The target is a bacterial DUF4397 domain-containing protein.

Target sequence: MKKWMKIMMLAVLPAMVLTSCDDDDDDMTVIENANVLVVHASPDAPGVDLLVDDEKVNSAALTYPNNTGYLEVPAGRRNIKVNAAGTNTSVINANLDLERNMNYSVFAINTLSNIEPLVLMDDLSAPASGNAHVRFVHLSPDAPAVDIAVTGGPVLFSSSEFKDATPFTPVPTGSYDLEVRLAGTETVVLAVPNVQLASGRIYTVFARGFVSPPADNTNSLGAEIITNR

Starting nanobody, numbered sequentially along the chain: QVQLQESGGGLVQPGGSLRLSCAASGFSISEYLMSWVRQAPGEGREWVSYITPDDGSTYYARSVKGRFTIARDNVKNTLYLLMDSLKSDDTAVYYCARLDPLKGRGGFEVHWGQGTQVTVSS

Backbone model:
Amino acid sequence: MKKWMKIMMLAVLPAMVLTSCDDDDDDMTVIENANVLVVHASPDAPGVDLLVDDEKVNSAALTYPNNTGYLEVPAGRRNIKVNAAGTNTSVINANLDLERNMNYSVFAINTLSNIEPLVLMDDLSAPASGNAHVRFVHLSPDAPAVDIAVTGGPVLFSSSEFKDATPFTPVPTGSYDLEVRLAGTETVVLAVPNVQLASGRIYTVFARGFVSPPADNTNSLGAEIITNR
Amino acid sequence: QVQLQESGGGLVQPGGSLRLSCAASGFSISEYLMSWVRQAPGEGREWVSYITPDDGSTYYARSVKGRFTIARDNVKNTLYLLMDSLKSDDTAVYYCARLDPLKGRGGFEVHWGQGTQVTVSS
């Protein structure tokens, strides 16, 4: 009988290690930050103020088509307001769940009457040597779907509709003449010449503005380039 | 000189069909990029479909692909949008448009028709 007792004791031991209590009383209220890049991409909206949990975080008004650079904000569920500058009138009021040590881009998009946030998570992983990372975001509210191509060369991003965003994609370093084409065609609707993509850098290219600007609005179809890193 | 006149809109039940027509004058539709664009009340313009000059290659927005068909009749100089399996979300004013890309830094000029109302309601 002693042989069976050894065998039974041997069979019981491996399963119990998983009960080590990770008792949550290590009260690690380490409040880490997220990084949030705010971009004014609404071509008929006024300059804006930015509030995180009702605290204004910009010193000067953010105006179209500018951005704040990455701002450190507390991680967790945060209220983000975009107010018409110098007022308490919120044109955007949204709650975002911000993960610690993550990077986000928040675009104020569309016409003022339909203004809304577009929130992207930014993968800022370093490009391999000899490459940049590039993404495209289509933020022209009245433009058709587009392809992004190298002039005389390949399509880099295809079939982007309004509010589409591509992943960051490796592109060899260099100087590029880019063009925005109607999707699925060779028809060029915007030339973006002399785009410099540096090794190790991360870029967001976005289309913005109106194909047909309303009266007294001069913000026509164009492109902006953000250096994310 | 350039004129675009839409017709064929109306009230239709969900799941129904309509054919929109756009009679063009002052130019040949086979020589230009021709398109359908819609605008719902209080919303921005949505590019629904286009057909390229010459070879007639077509594009459809994801929202309508498989349900809508763009076509042209070069003899009648008329652009069509055949709409099947209509949904309430298809309710909009539909515009015929000619796109002229601008040279240089970008943009394009759009020559709009007057629009035709499509209403999908039960």

All structures and outcomes here are computed, so each comparison reflects a predicted interface and not a measured affinity.

The first candidate carries L33F in CDR1, and predicted binding after this substitution is stronger. The binder's Leu33 rests against target Leu182 and Thr187. Phenylalanine keeps both and also reaches Thr185, suggesting that a flat ring covers this patch more fully. Nearby, binder Pro101 gains contact with target Thr187, while binder Tyr50 and Thr52 lose their packing against Thr185. This candidate becomes the parent, the design on which further substitutions are made.

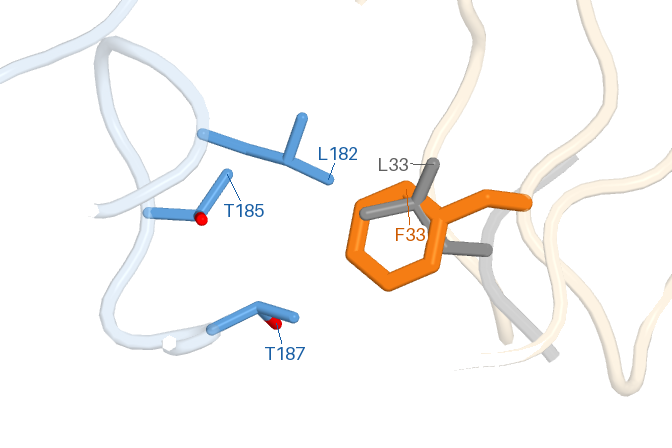
L33F is shown with the old side chain in gray, the new one in orange, and target Leu182, Thr185 and Thr187 in blue. These views use one predicted model apiece and draw its polar contacts as dashes; the discussion ignores those that don't recur across predictions.

Given Y59S in CDR2, the model expects diminished binding. The parent's Tyr59 lies against target Ala145, whereas the much shorter serine makes no lasting contact with the target. Binder Tyr50 and Phe108 both pick up contact with target Leu182, but this apparently does not replace the reach of the aromatic ring. Tyr59 stays.

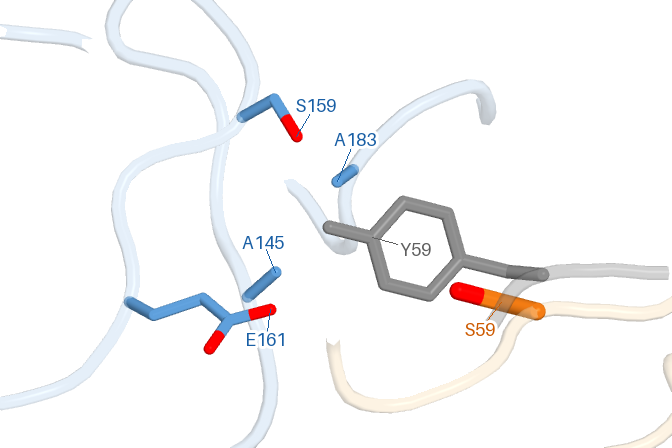
Y59S is shown with target Ala145, Ser159, Glu161 and Ala183.

Per the model, Y50N in CDR2 probably impairs recognition of the target severely. Binder Tyr50 forms a hydrogen bond to the backbone of target Ala183. Asparagine can also form hydrogen bonds, but it may be too short to span the same distance. The candidate cannot be placed reliably on the target, so its contacts are unknown, and the parent is kept.

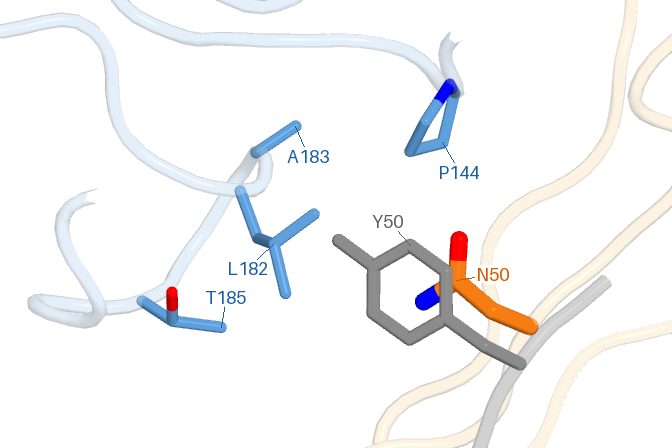
Y50N is shown with target Pro144, Leu182, Ala183 and Thr185.

Modelled binding after Y50W is weaker. Tryptophan spreads across target Pro144, Ala145, Leu182 and Ala183, but the hydrogen bond to the Ala183 backbone is gone. Touching more of the target need not improve an interface: a well-placed hydroxyl seems to be worth more here than a larger ring. The substitution is not carried forward.

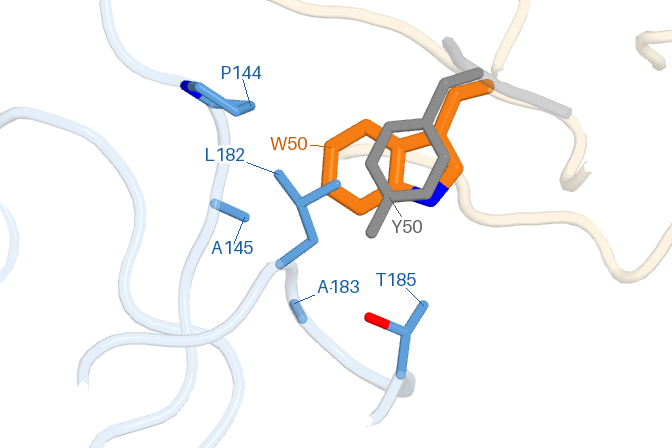
Y50W is shown with target Pro144, Ala145, Leu182, Ala183 and Thr185.

With Y50S, the model expects reduced binding. Serine only grazes target Pro144 and makes no bond to Ala183. Other contacts shift as well: binder Trp47, Thr52 and Leu99 gain packing against target Ala145, Thr185 and Pro144, respectively. Meanwhile, binder Phe33 loses target Thr187, and binder Arg105 loses its backbone hydrogen bond to target Ala191. The interface may be resettling around the space left by the ring. The parent is unchanged.

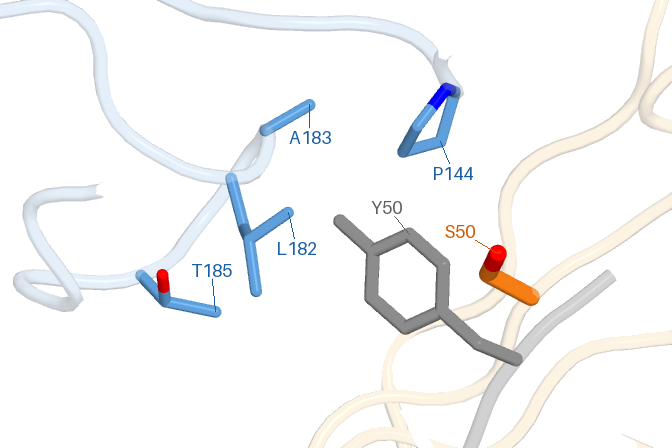
Y50S is shown with target Pro144, Leu182, Ala183 and Thr185.

According to the model, G106L in CDR3 probably impairs recognition. Binder Gly106 skims the target stretch from Val188 to Ala191. Leucine makes firmer contact with Val188, Leu190 and Ala191 in that stretch, but the neighboring binder Arg105 loses its backbone hydrogen bond to Ala191. A plausible reading is that glycine's small size and flexibility let the two backbones approach closely. Gly106 is retained.

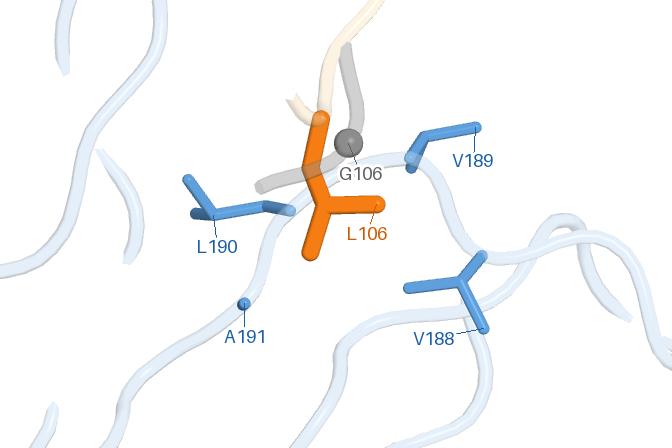
G106L is shown with target Val188, Val189, Leu190 and Ala191.

Predicted binding after T52N in CDR2 is much weaker. The parent's Thr52 only brushes target Thr185, yet with asparagine the model finds no dependable arrangement of the complex. So light a contact does not explain so large a loss. The branched threonine may help to shape its own loop, and it remains in the parent.

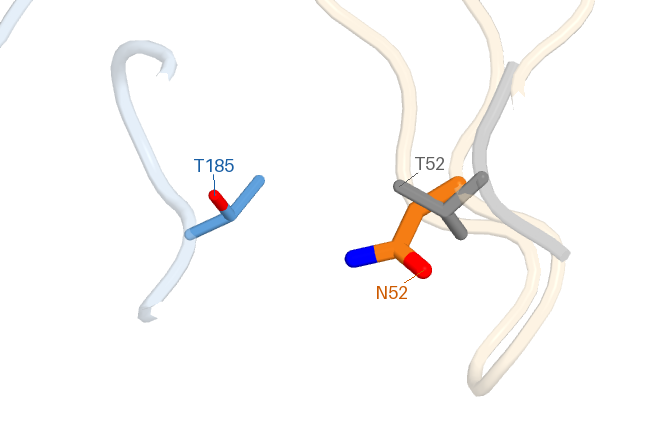
T52N is shown with target Thr185.

Given Y50T, the model expects greatly diminished binding. Threonine has a hydroxyl, but holds it much closer to the main chain than tyrosine does, presumably out of reach of target Ala183. No trustworthy bound structure emerges, and the candidate is set aside.

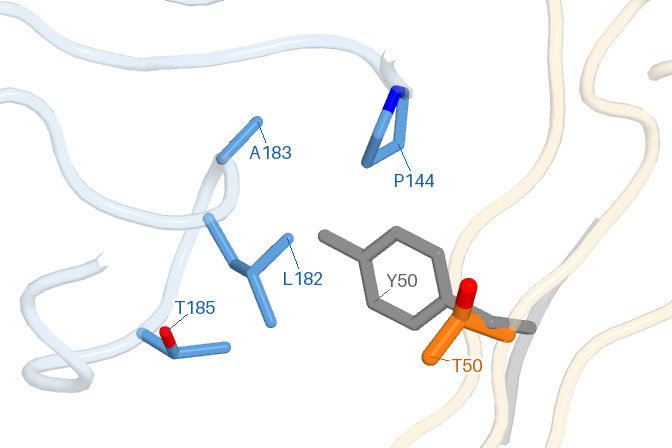
Y50T is shown with target Pro144, Leu182, Ala183 and Thr185.

The prediction for Y50A is that recognition probably suffers badly. Alanine removes both the ring and the hydroxyl that bonds to target Ala183, and the binder's placement becomes uncertain. The parent keeps Tyr50, whose combination of length and hydrogen-bond geometry seems hard to imitate. The contacts do not establish why serine is less damaging than alanine, threonine or asparagine.

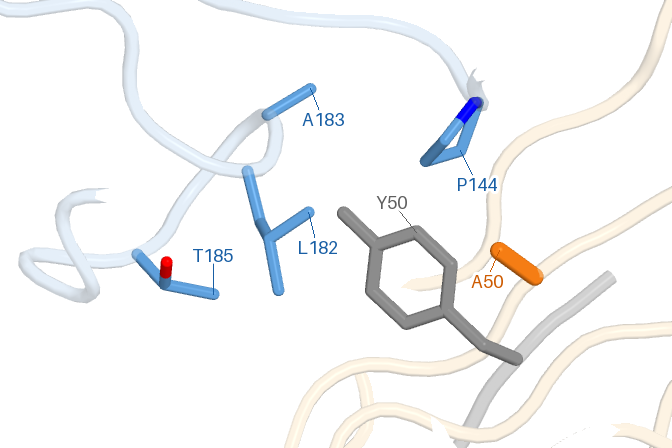
Y50A is shown with target Pro144, Leu182, Ala183 and Thr185.

Computed binding after F33W is much weaker. The parent's Phe33 sits against target Leu182, Thr185 and Thr187, while the tryptophan candidate has no reliable position on the target. Since phenylalanine improves on leucine and tryptophan does not extend the trend, the site probably has a limit of size or shape that the fused rings exceed. Phe33 stays.

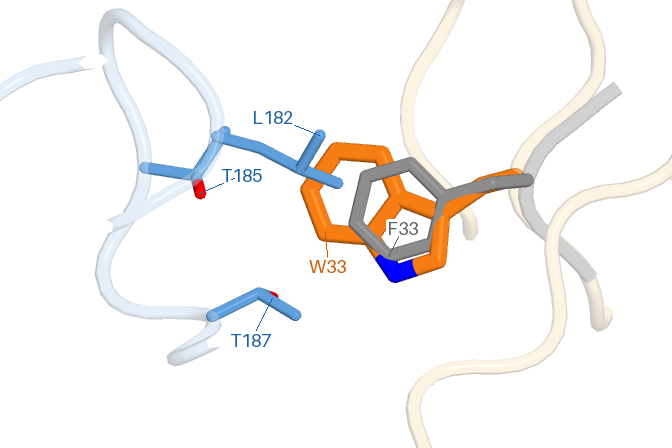
F33W is shown with target Leu182, Thr185 and Thr187.

With F33R, the model expects sharply reduced binding. A flexible, positively charged side chain replaces the ring that covers target Leu182 and the nearby threonines, and no convincing complex results. Burying a charge costs favorable interactions with water, and this uncharged patch probably offers little in return. The parent is kept.

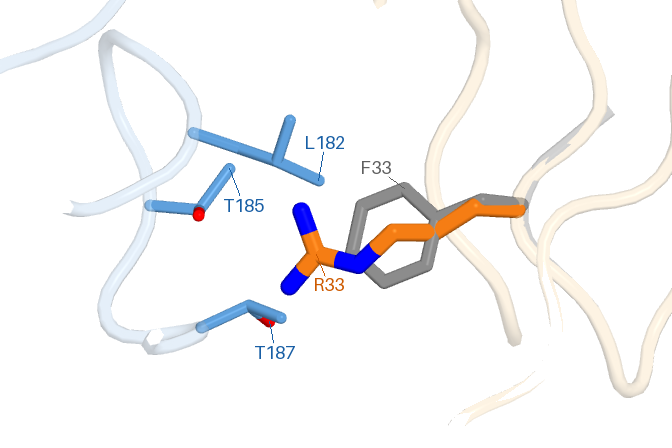
F33R, laid onto the parent's pose, is shown with target Leu182, Thr185 and Thr187.

Per the model, P101R in CDR3 probably impairs recognition severely. Binder Pro101 rests against target Thr187, and its ring restricts the backbone of the loop. Arginine removes that restraint while adding bulk and charge. The resulting complex is too uncertain to separate these possible causes, and Pro101 is retained.

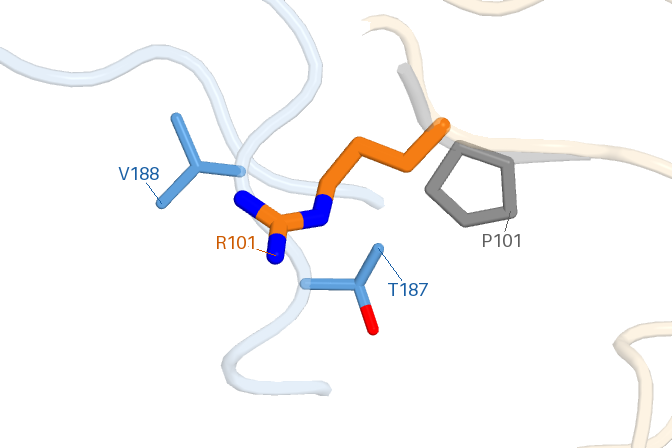
P101R is shown with target Thr187 and Val188.

Predicted binding after F33E is much weaker. Glutamate puts a negative charge in place of the ring that meets target Leu182, Thr185 and Thr187, and the model cannot settle on a bound arrangement. Charges of both signs fare poorly at binder position 33, which supports the inference that this patch prefers a nonpolar partner of suitable size. The parent again stands.

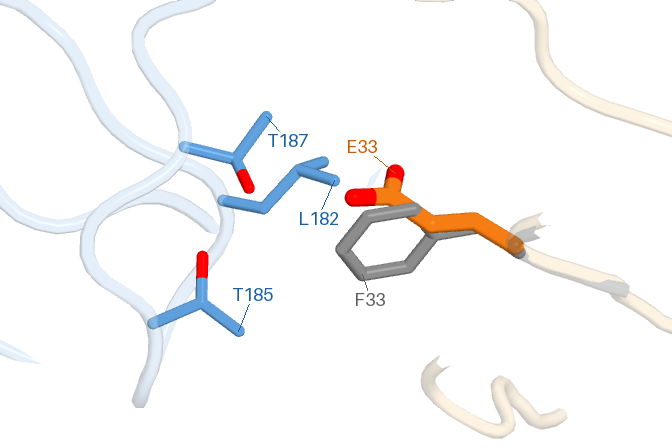
F33E, laid onto the parent's pose, is shown with target Leu182, Thr185 and Thr187.

Given R105G in CDR3, the model expects improved binding. Binder Arg105 touches target Pro193 and forms a backbone-to-backbone hydrogen bond with target Ala191. Glycine gives up the Pro193 contact but keeps the bond, which needs no side chain. The gain may come from easier backbone geometry or from removing a long, charged group, although the contacts alone do not say. This candidate, with Phe33 and Gly105, becomes the parent.

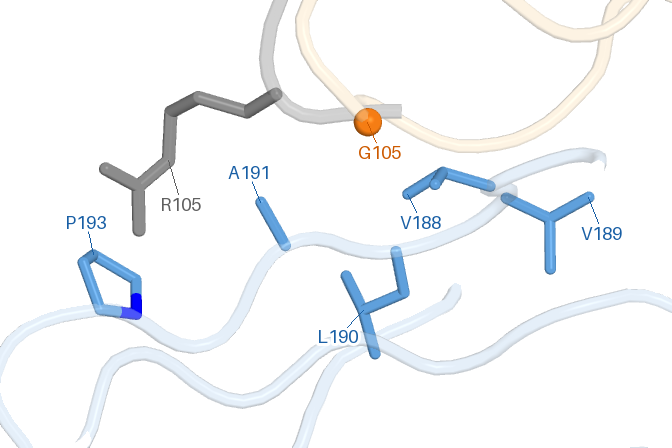
R105G is shown with target Val188, Val189, Leu190, Ala191 and Pro193.

In the model, G105Y probably impairs recognition. Tyrosine makes only glancing contact with target Val189, Leu190 and Ala191, and the backbone hydrogen bond that glycine makes to Ala191 disappears. Size alone is unlikely to explain the lost bond, since arginine preserves it, but a broad, rigid ring may be harder to accommodate beside the target strand. Gly105 stays.

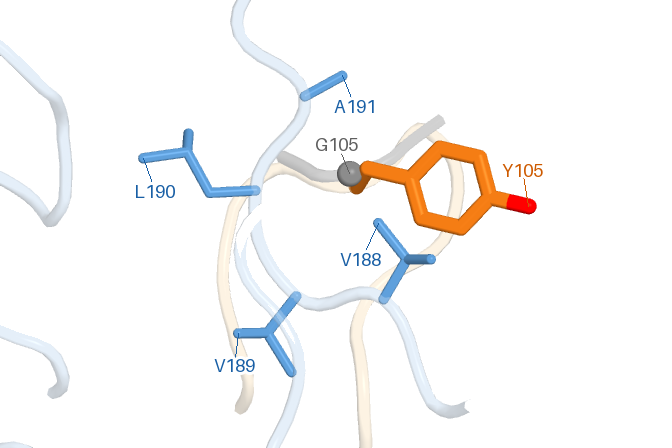
G105Y is shown with target Val188, Val189, Leu190 and Ala191.

Modelled binding after F108L in CDR3 is stronger. Binder Phe108 sits among target Pro144, Leu182, Val189 and Val211. Leucine lets go of Leu182 but keeps the others, and binder Phe33 regains the contact with target Thr185 seen in earlier candidates. The smaller, branched side chain may fit this hydrophobic site more comfortably and allow neighboring parts of the binder to settle. The substitution is carried forward.

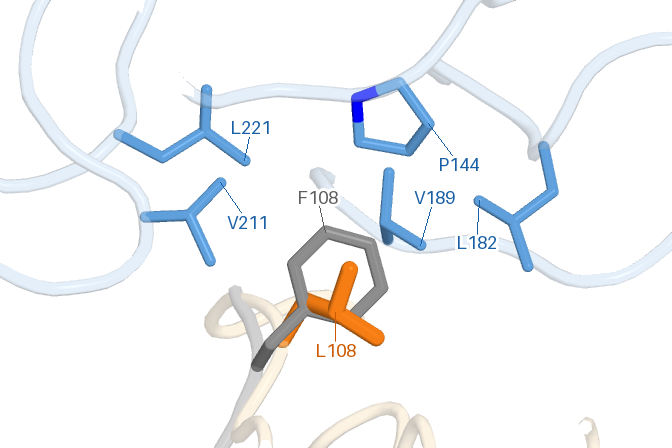
F108L is shown with target Pro144, Leu182, Val189, Val211 and Leu221.

The best design of the series combines L33F, R105G and F108L. Its predicted binding is far better than that of the starting nanobody, and its interface is modelled with confidence.

Final sequence: QVQLQESGGGLVQPGGSLRLSCAASGFSISEYFMSWVRQAPGEGREWVSYITPDDGSTYYARSVKGRFTIARDNVKNTLYLLMDSLKSDDTAVYYCARLDPLKGGGGLEVHWGQGTQVTVSS

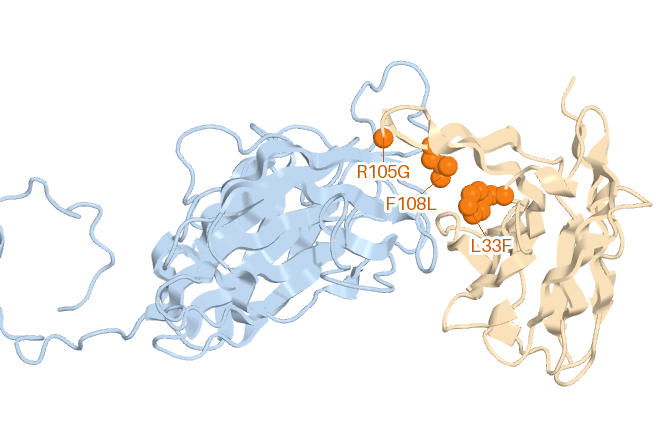
The whole final complex is shown with the target in pale blue, the binder in pale orange, and the side chains changed by L33F, R105G and F108L as orange spheres.

Against this target, the predictions favor nonpolar side chains matched in size to their sites. Binder position 33 does best with phenylalanine over target Leu182, Thr185 and Thr187, with binder Pro101 alongside on Thr187. At binder position 108, leucine is preferred to phenylalanine against target Pro144, Val189 and Val211. CDR3 also pairs its backbone with a target strand, binder Gly105 with Ala191 and binder Gly107 with Val189, and glycine is the best of the residues tried at both 105 and 106.

In CDR2, the predictions favor the long reach of tyrosine. Binder Tyr50 bonds to the backbone of target Ala183, while binder Tyr59 lies against target Ala145 and Ala183 and bonds to Glu161. The framework contributes too, although no candidate tests it. Binder Trp47 bonds to the backbone of target Asp142 and covers Ala143 and Pro144, and binder Arg62 forms salt bridges with target Glu161 and Asp164.

The changes that the predictions disfavor in the binder are a charge or tryptophan at 33, shorter side chains at 50 or 59, asparagine at 52 and arginine at 101. They also disfavor bulk added at the cost of a hydrogen bond to the target's backbone, as with tryptophan at 50, tyrosine at 105 and leucine at 106.